Variants of a minibinder against an addiction module antidote protein

The starting design is an 86-residue helical minibinder that rests its second and third helices against an addiction module antidote protein from Pseudomonadota. All structures and binding changes here are computed, not measured, and reflect how a structure prediction model rates each interface.

Target sequence: MAEKLLDLDLADLLTSKAGIKVFLADAFETGDAKHIATALGVVARSKGMSKIATATGLNREQLYKSLSGTGNPTLETTLAVMKALDLSLAPAKLKKAA

Starting design: SEEEVKRLEKIKEELLKEFVKELEKVKSLKGEEAYRELKRIFLKYKDMVDELGKKAQSEKGKFVVEFMLVHLIKDFIEALLEVAAQ

The two are predicted to dock like this:
Amino acid sequence: MAEKLLDLDLADLLTSKAGIKVFLADAFETGDAKHIATALGVVARSKGMSKIATATGLNREQLYKSLSGTGNPTLETTLAVMKALDLSLAPAKLKKAA
Amino acid sequence: SEEEVKRLEKIKEELLKEFVKELEKVKSLKGEEAYRELKRIFLKYKDMVDELGKKAQSEKGKFVVEFMLVHLIKDFIEALLEVAAQ
Repeated sequence: MAEKLLDLDLADLLTSKAGIKVFLADAFETGDAKHIATALGVVARSKGMSKIATATGLNREQLYKSLSGTGNPTLETTLAVMKALDLSLAPAKLKKAA
Repeated sequence: SEEEVKRLEKIKEELLKEFVKELEKVKSLKGEEAYRELKRIFLKYKDMVDELGKKAQSEKGKFVVEFMLVHLIKDFIEALLEVAAQ
């Protein structure tokens, strides 16, 4: 991921529960799968990727790859990661831009 | 304290607007040069937010500053993905 090339880990910058909540809400609002996957990856690393891998039953390498800017996690993987983060998915109405 | 929050909200809006404008300049760059410039811009604005956080006195003011950082990260990720799509 481009983050690794820059020697910059955004996960180190997200440390509060409230900040993480806003970060994820903003990411989902984009409606962009790659952005959402990247954001989930940042939060998962912030919580501890080993912990997420254990909770989901998924391989750590697979999680890193899936939750990157080049990954496309399955819905099953996304739901498992969200559950491990104590989150669920729910539909919301799209906002109409003026 | 309410005056602090009002000041910080105004600073937040201006800072994020300028950040996005600087990120737009990166669209003329490609490859490693684009990533280096994105990092430079992000760290510049992160430093500004860090300084505001040191000055914030109220709990609500500190939340405003934290949300500045969250929004910087969101816009930065968007820019990284756009460069990667080239």

The binder's second helix meets the target's leucine-rich N-terminal stretch, from Ala2 to Leu13. Its third helix shares that stretch and also covers target Val22, Phe23, Asp26 and His35. Each variant is made from the best design so far, the incumbent, and compared with it.

The first variant changes binder phenylalanine 42 to tryptophan and leucine 81 to alanine. Phe42, on the second helix, lies against target Leu8, Leu10 and Leu13, while Leu81, on the third, meets target Lys34, His35 and Gly69. Predicted affinity falls. The binder cannot be placed reliably, so crowding at 42 and lost packing at 81 are only possibilities.

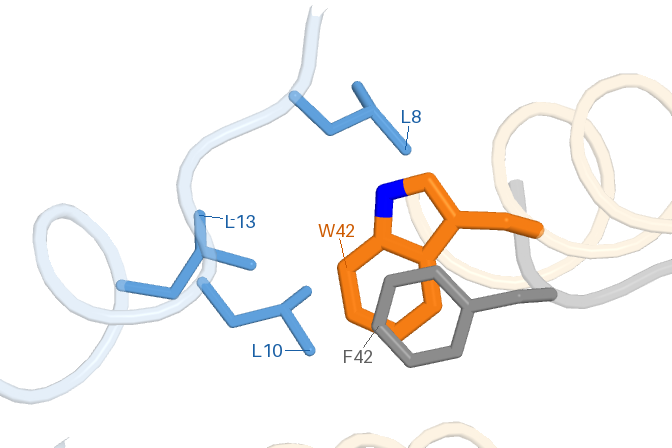
Phenylalanine 42 to tryptophan beside target Leu8, Leu10 and Leu13, with the old side chain gray, the new one orange and target residues blue. Throughout, dashed lines are the polar contacts of just the one model drawn; the text counts only contacts that most of the models share.

Next, binder isoleucine 73 goes to phenylalanine and glutamate 78 to tyrosine. Ile73 sits among target Leu10, Leu13, Leu14 and Phe23, whereas Glu78 only grazes target His35. The pair is predicted to be damaging. No dependable pose emerges, though a rigid ring may fit poorly among the leucines.

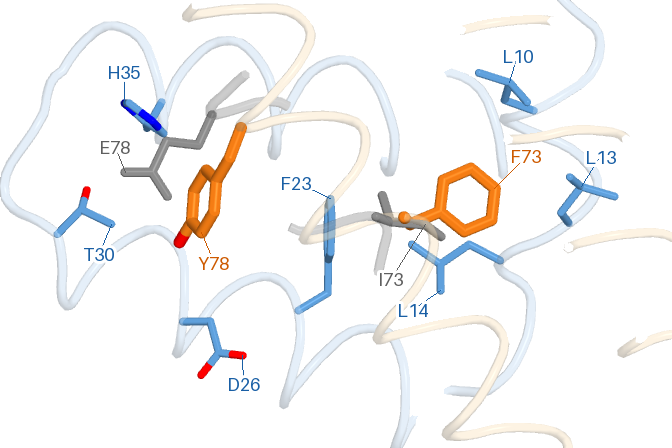
Isoleucine 73 to phenylalanine and glutamate 78 to tyrosine, with target Leu10, Phe23 and His35.

Binder valine 70 to asparagine comes with isoleucine 77 to threonine. Val70 covers target Gly19, Val22 and Phe23, and Ile77 contacts target Leu10, Phe23, His35 and Thr38. Predicted affinity falls, and the docking is uncertain. Both mutations bring polar groups to a greasy surface, where shedding water is probably costly.

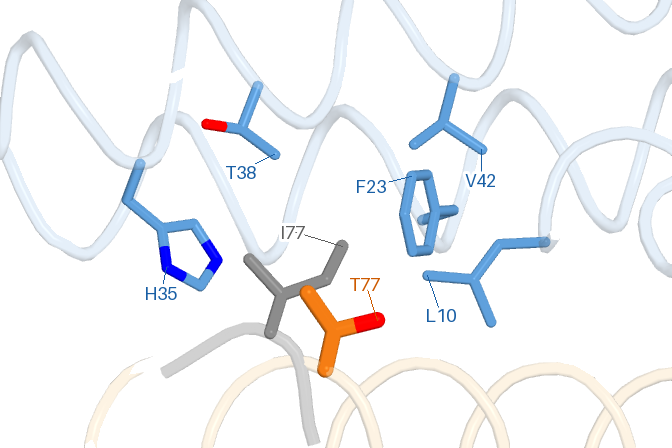
Isoleucine 77 to threonine among target Leu10, Phe23, His35 and Thr38.

Another variant takes binder arginine 36 to histidine and histidine 71 to methionine. Arg36 has no consistent partner, while His71 hydrogen-bonds to target Asp26. The mutations are predicted to be damaging. There is no trustworthy pose, but methionine would be unlikely to replace that hydrogen bond.

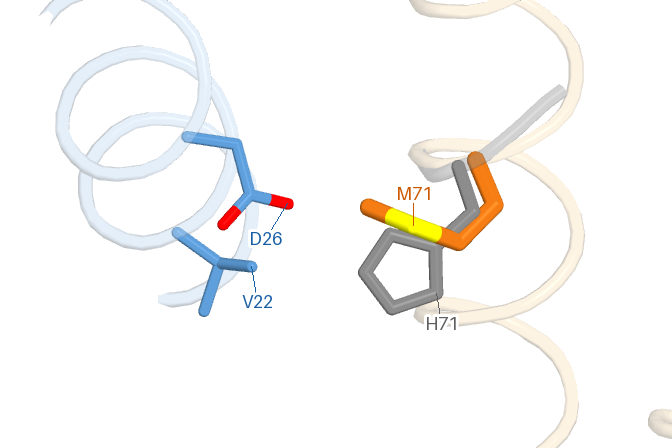
Histidine 71 to methionine near target Val22 and Asp26.

Binder leucine 69 to tryptophan is paired with phenylalanine 76 to tryptophan. Leu69 brushes target Leu13, and Phe76 rests on target Leu6, Leu8 and Leu10. Predicted affinity falls, leaving the starting design as incumbent. The placement is unreliable, and two indole rings may be more than this surface accommodates.

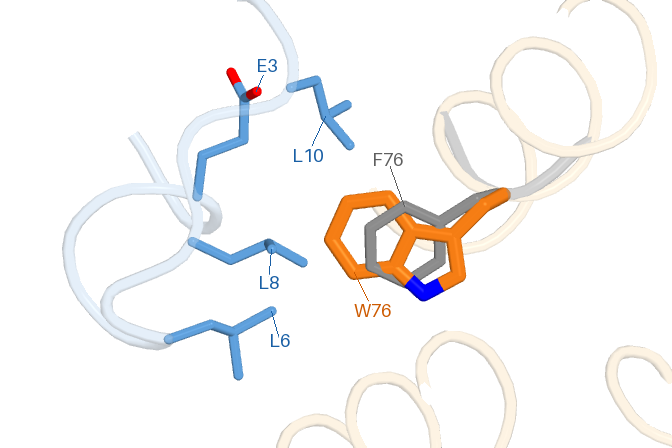
Phenylalanine 76 to tryptophan, laid onto the earlier design's pose, with target Leu6, Leu8 and Leu10.

The next mutations are binder isoleucine 73 to methionine and leucine 80 to glutamine. Ile73 occupies the cluster around target Leu10 and Phe23, and Leu80 touches target Leu6. Predicted affinity rises sharply, and this variant becomes the incumbent. Met73 keeps target Leu10, Leu14 and Phe23, binder Leu69 takes over the packing on target Leu13, and Gln80 still meets Leu6. Flexible, unbranched methionine may settle better into the cluster, although neither mutation is tested alone.

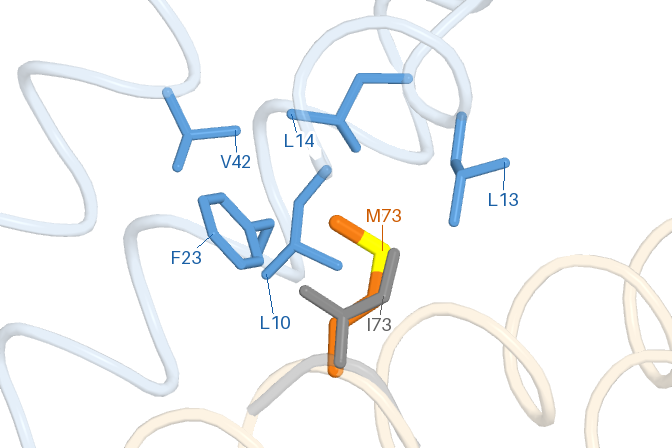
Isoleucine 73 to methionine among target Leu10, Leu13, Leu14 and Phe23.

A single mutation follows, binder histidine 71 to lysine, at the hydrogen bond to target Asp26. It is predicted to be advantageous and is carried forward. Lys71 lies against Asp26 and forms a salt bridge with it. A full positive charge probably suits the carboxylate better than a mostly neutral histidine does.

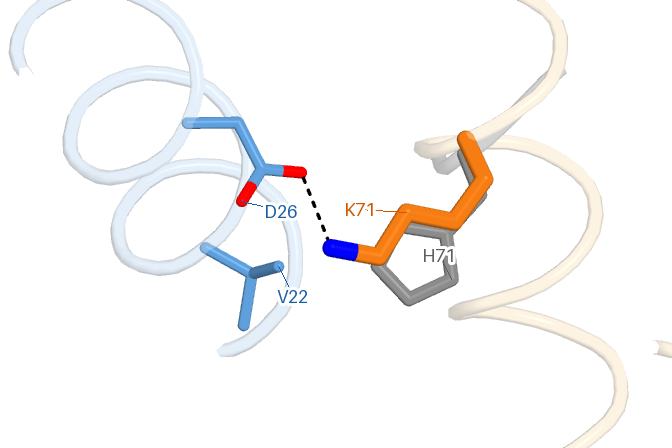
Histidine 71 to lysine near target Val22 and Asp26.

Binder leucine 43 now changes to lysine and glutamate 66 to aspartate. Leu43 skims target Leu8, and Glu66 hydrogen-bonds to target Ser16. Predicted affinity falls steeply. Neither new residue holds a lasting contact. Aspartate may be too short to reach the serine, and lysine may be unwelcome near the target's leucines.

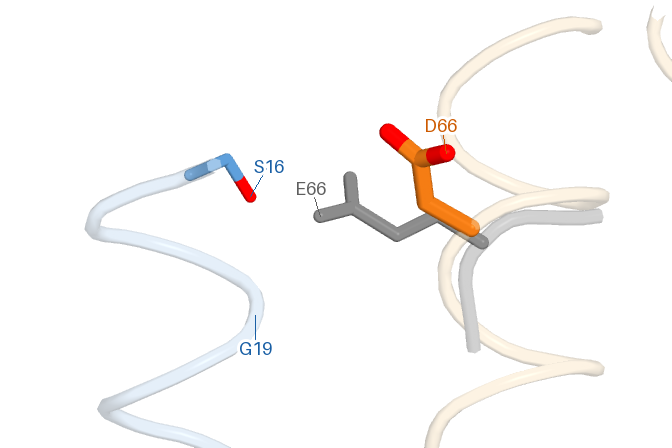
Glutamate 66 to aspartate near target Ser16 and Gly19.

Binder glutamate 66 to methionine and glutamine 80 to alanine alter the partners of target Ser16 and Leu6, respectively. Together they are predicted to be damaging. Met66 trades the hydrogen bond for packing on target Ala18 and Gly19, Ala80 loses touch with the target, and a salt bridge from binder Lys39 to target Asp7 disappears. Any of these losses could contribute.

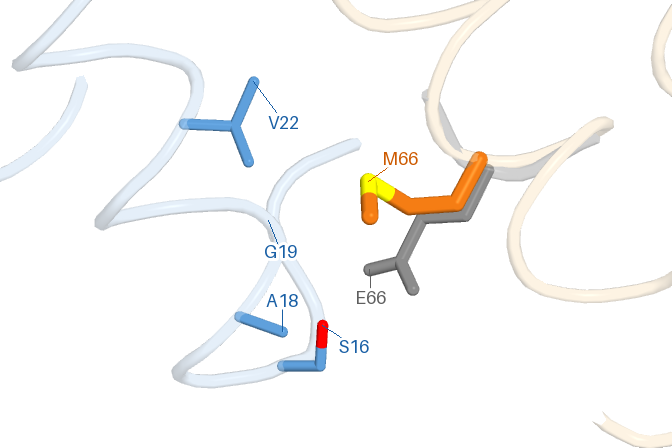
Glutamate 66 to methionine near target Ser16, Ala18 and Gly19.

Then come binder glutamate 66 to leucine and lysine 74 to arginine. Glu66 bonds to target Ser16, and Lys74 leans on target Asp26. Predicted affinity rises, and both mutations enter the incumbent. Leu66 meets target Gly19, while Arg74 forms a salt bridge with target Asp26 and reaches Thr30 and His35. Binder Val70 shifts from target Gly19 to Asp26, and binder Lys39 gains target Leu8. Arginine's wider reach could explain the gain, but its share is not isolated.

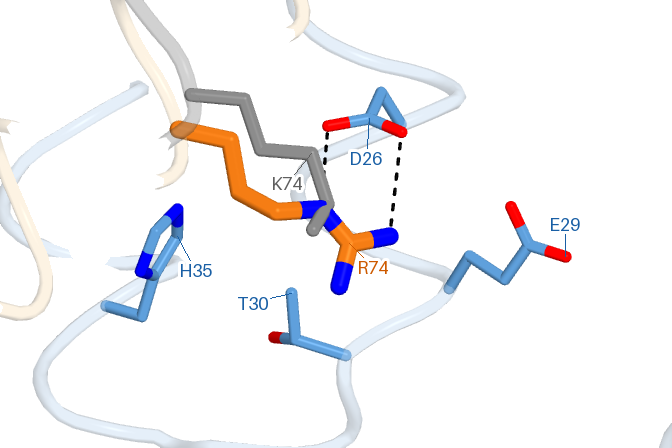
Lysine 74 to arginine with target Asp26, Glu29, Thr30 and His35.

The following variant changes binder leucine 66 to glutamate and phenylalanine 67 to isoleucine. The old residues touch target Gly19 and Val22, respectively. The combination is predicted to be advantageous and becomes the incumbent. Glu66 regains its bond to target Ser16, Ile67 keeps Val22, and binder Val70 returns from Asp26 to Gly19. Binder Arg74 now packs against target Asp26 but loses its salt bridge and its Thr30 contact. The restored hydrogen bond or a smaller residue at 67 may outweigh those losses.

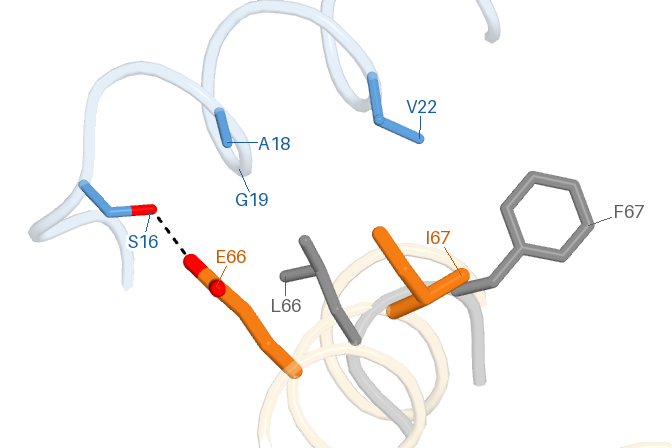
Leucine 66 to glutamate and phenylalanine 67 to isoleucine, with target Ser16, Gly19 and Val22.

Binder arginine 40 to lysine accompanies glutamate 78 to isoleucine. Arg40 makes no regular contact, and Glu78 lies at the fringe of target His35. The mutations are predicted to be tolerated, with essentially no change, so the incumbent stays. Ile78 does pack against His35, but this peripheral contact seems to add little.

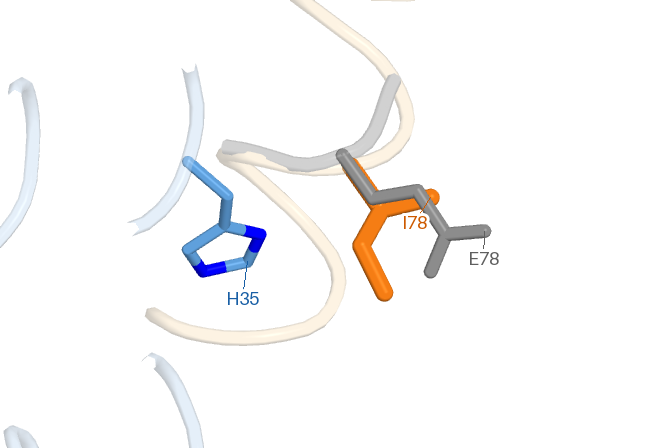
Glutamate 78 to isoleucine beside target His35.

Binder phenylalanine 42 to tyrosine adds a hydroxyl to the ring facing target Leu8, Leu10 and Leu13. Predicted affinity falls sharply. Tyr42 keeps the first two leucines and loses Leu13. The effect belongs to this mutation alone, and it likely reflects the cost of fitting a polar group against a hydrocarbon surface.

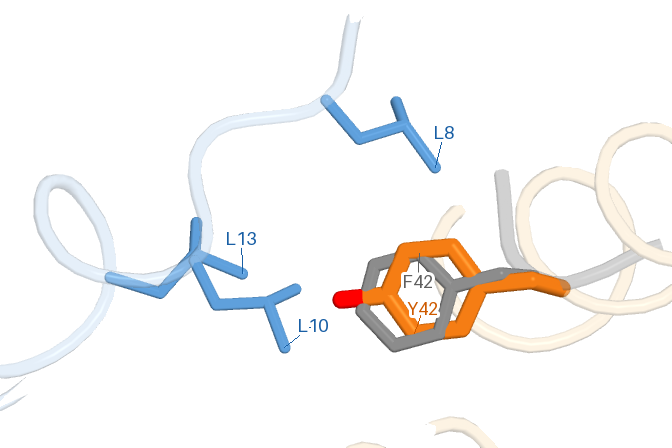
Phenylalanine 42 to tyrosine beside target Leu8, Leu10 and Leu13.

Binder lysine 71 goes to tyrosine and isoleucine 77 to asparagine. Lys71 pairs with target Asp26, and Ile77 sits between target Leu10, Phe23, His35 and Thr38. This variant is predicted to be severely damaging and yields no reliable pose. Removing the charge and making a packing residue polar are both plausible causes.

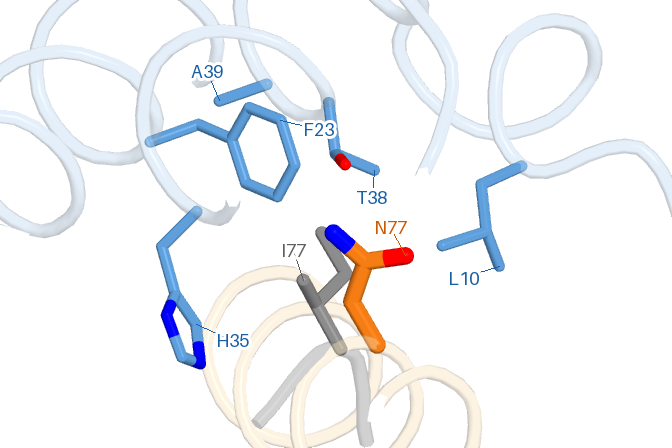
Isoleucine 77 to asparagine among target Leu10, Phe23, His35 and Thr38.

Binder lysine 71 to glutamate is combined with methionine 73 to phenylalanine. Lys71 holds the bridge to target Asp26, and Met73 contacts target Leu10, Leu14 and Phe23. Predicted affinity falls a long way, and the arrangement is uncertain. Glutamate would be expected to repel the aspartate, and a ring at 73 may again fit badly.

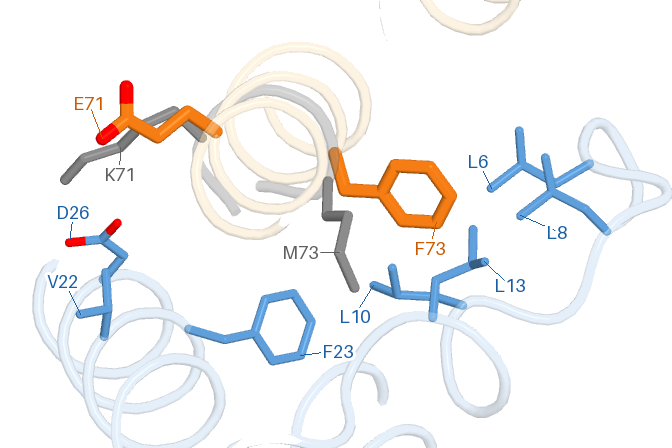
Methionine 73 to phenylalanine and lysine 71 to glutamate, with target Leu10, Phe23 and Asp26.

Binder leucine 81 to arginine changes the residue lying against target Lys34, His35 and Gly69. The mutation is predicted to be strongly damaging. Arg81 gains a salt bridge with target Asp32 and keeps Lys34 and His35, but loses Gly69. The bridge apparently cannot repay poorer nonpolar packing, or the cost of a positive charge beside the target's lysine.

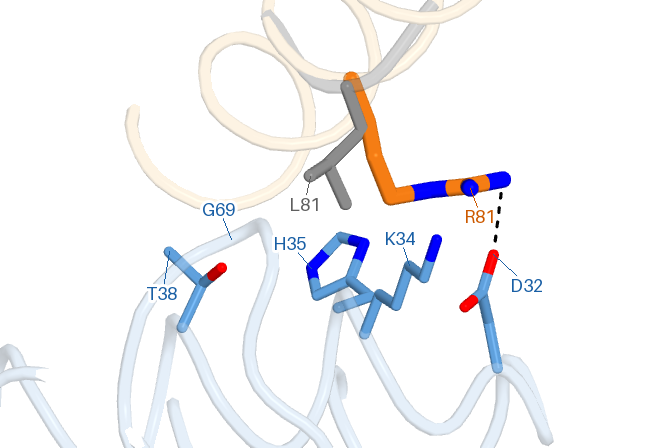
Leucine 81 to arginine with target Asp32, Lys34, His35 and Gly69.

The best design overall carries phenylalanine 67 to isoleucine, histidine 71 to lysine, isoleucine 73 to methionine, lysine 74 to arginine and leucine 80 to glutamine. Its predicted affinity is far above that of the start, and its interface is modelled with confidence.

Final design: SEEEVKRLEKIKEELLKEFVKELEKVKSLKGEEAYRELKRIFLKYKDMVDELGKKAQSEKGKFVVEIMLVKLMRDFIEAQLEVAAQ

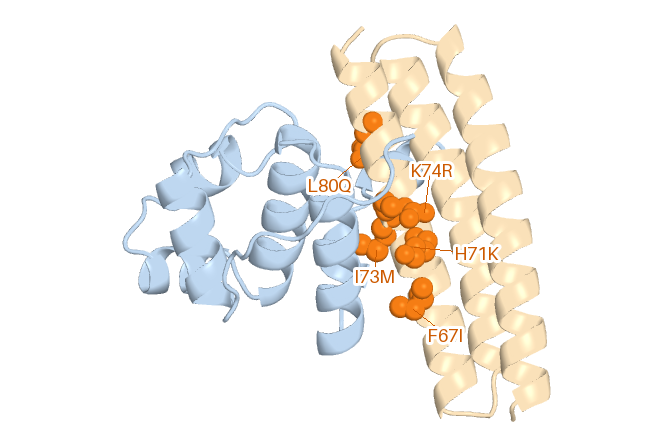
The whole final complex, with the target pale blue, the binder pale orange and side chains that differ from the start as orange spheres.

The predictions favor a closely fitted nonpolar face. Binder Phe42, Leu69 and Phe76 cover the patch formed by target Leu8, Leu10 and Leu13. Binder Ile67, Val70, Met73 and Ile77 gather around target Val22 and Phe23, and binder Leu81 lies by target Lys34 and His35. Along the edge, the favored residues are lysine at binder 71 and arginine at 74, facing target Asp26, and glutamate at 66, reaching target Ser16, although leucine at 66 also appears in an improved variant.

Single mutations give the firmest support to binder Phe42, Lys71 and Leu81, and argue against tyrosine at 42 or arginine at 81. Paired mutations suggest, less certainly, avoiding polar residues at 70 and 77, phenylalanine at 73, tryptophan at 69 and 76, lysine at 43, aspartate at 66, and acidic or hydrophobic residues at 71.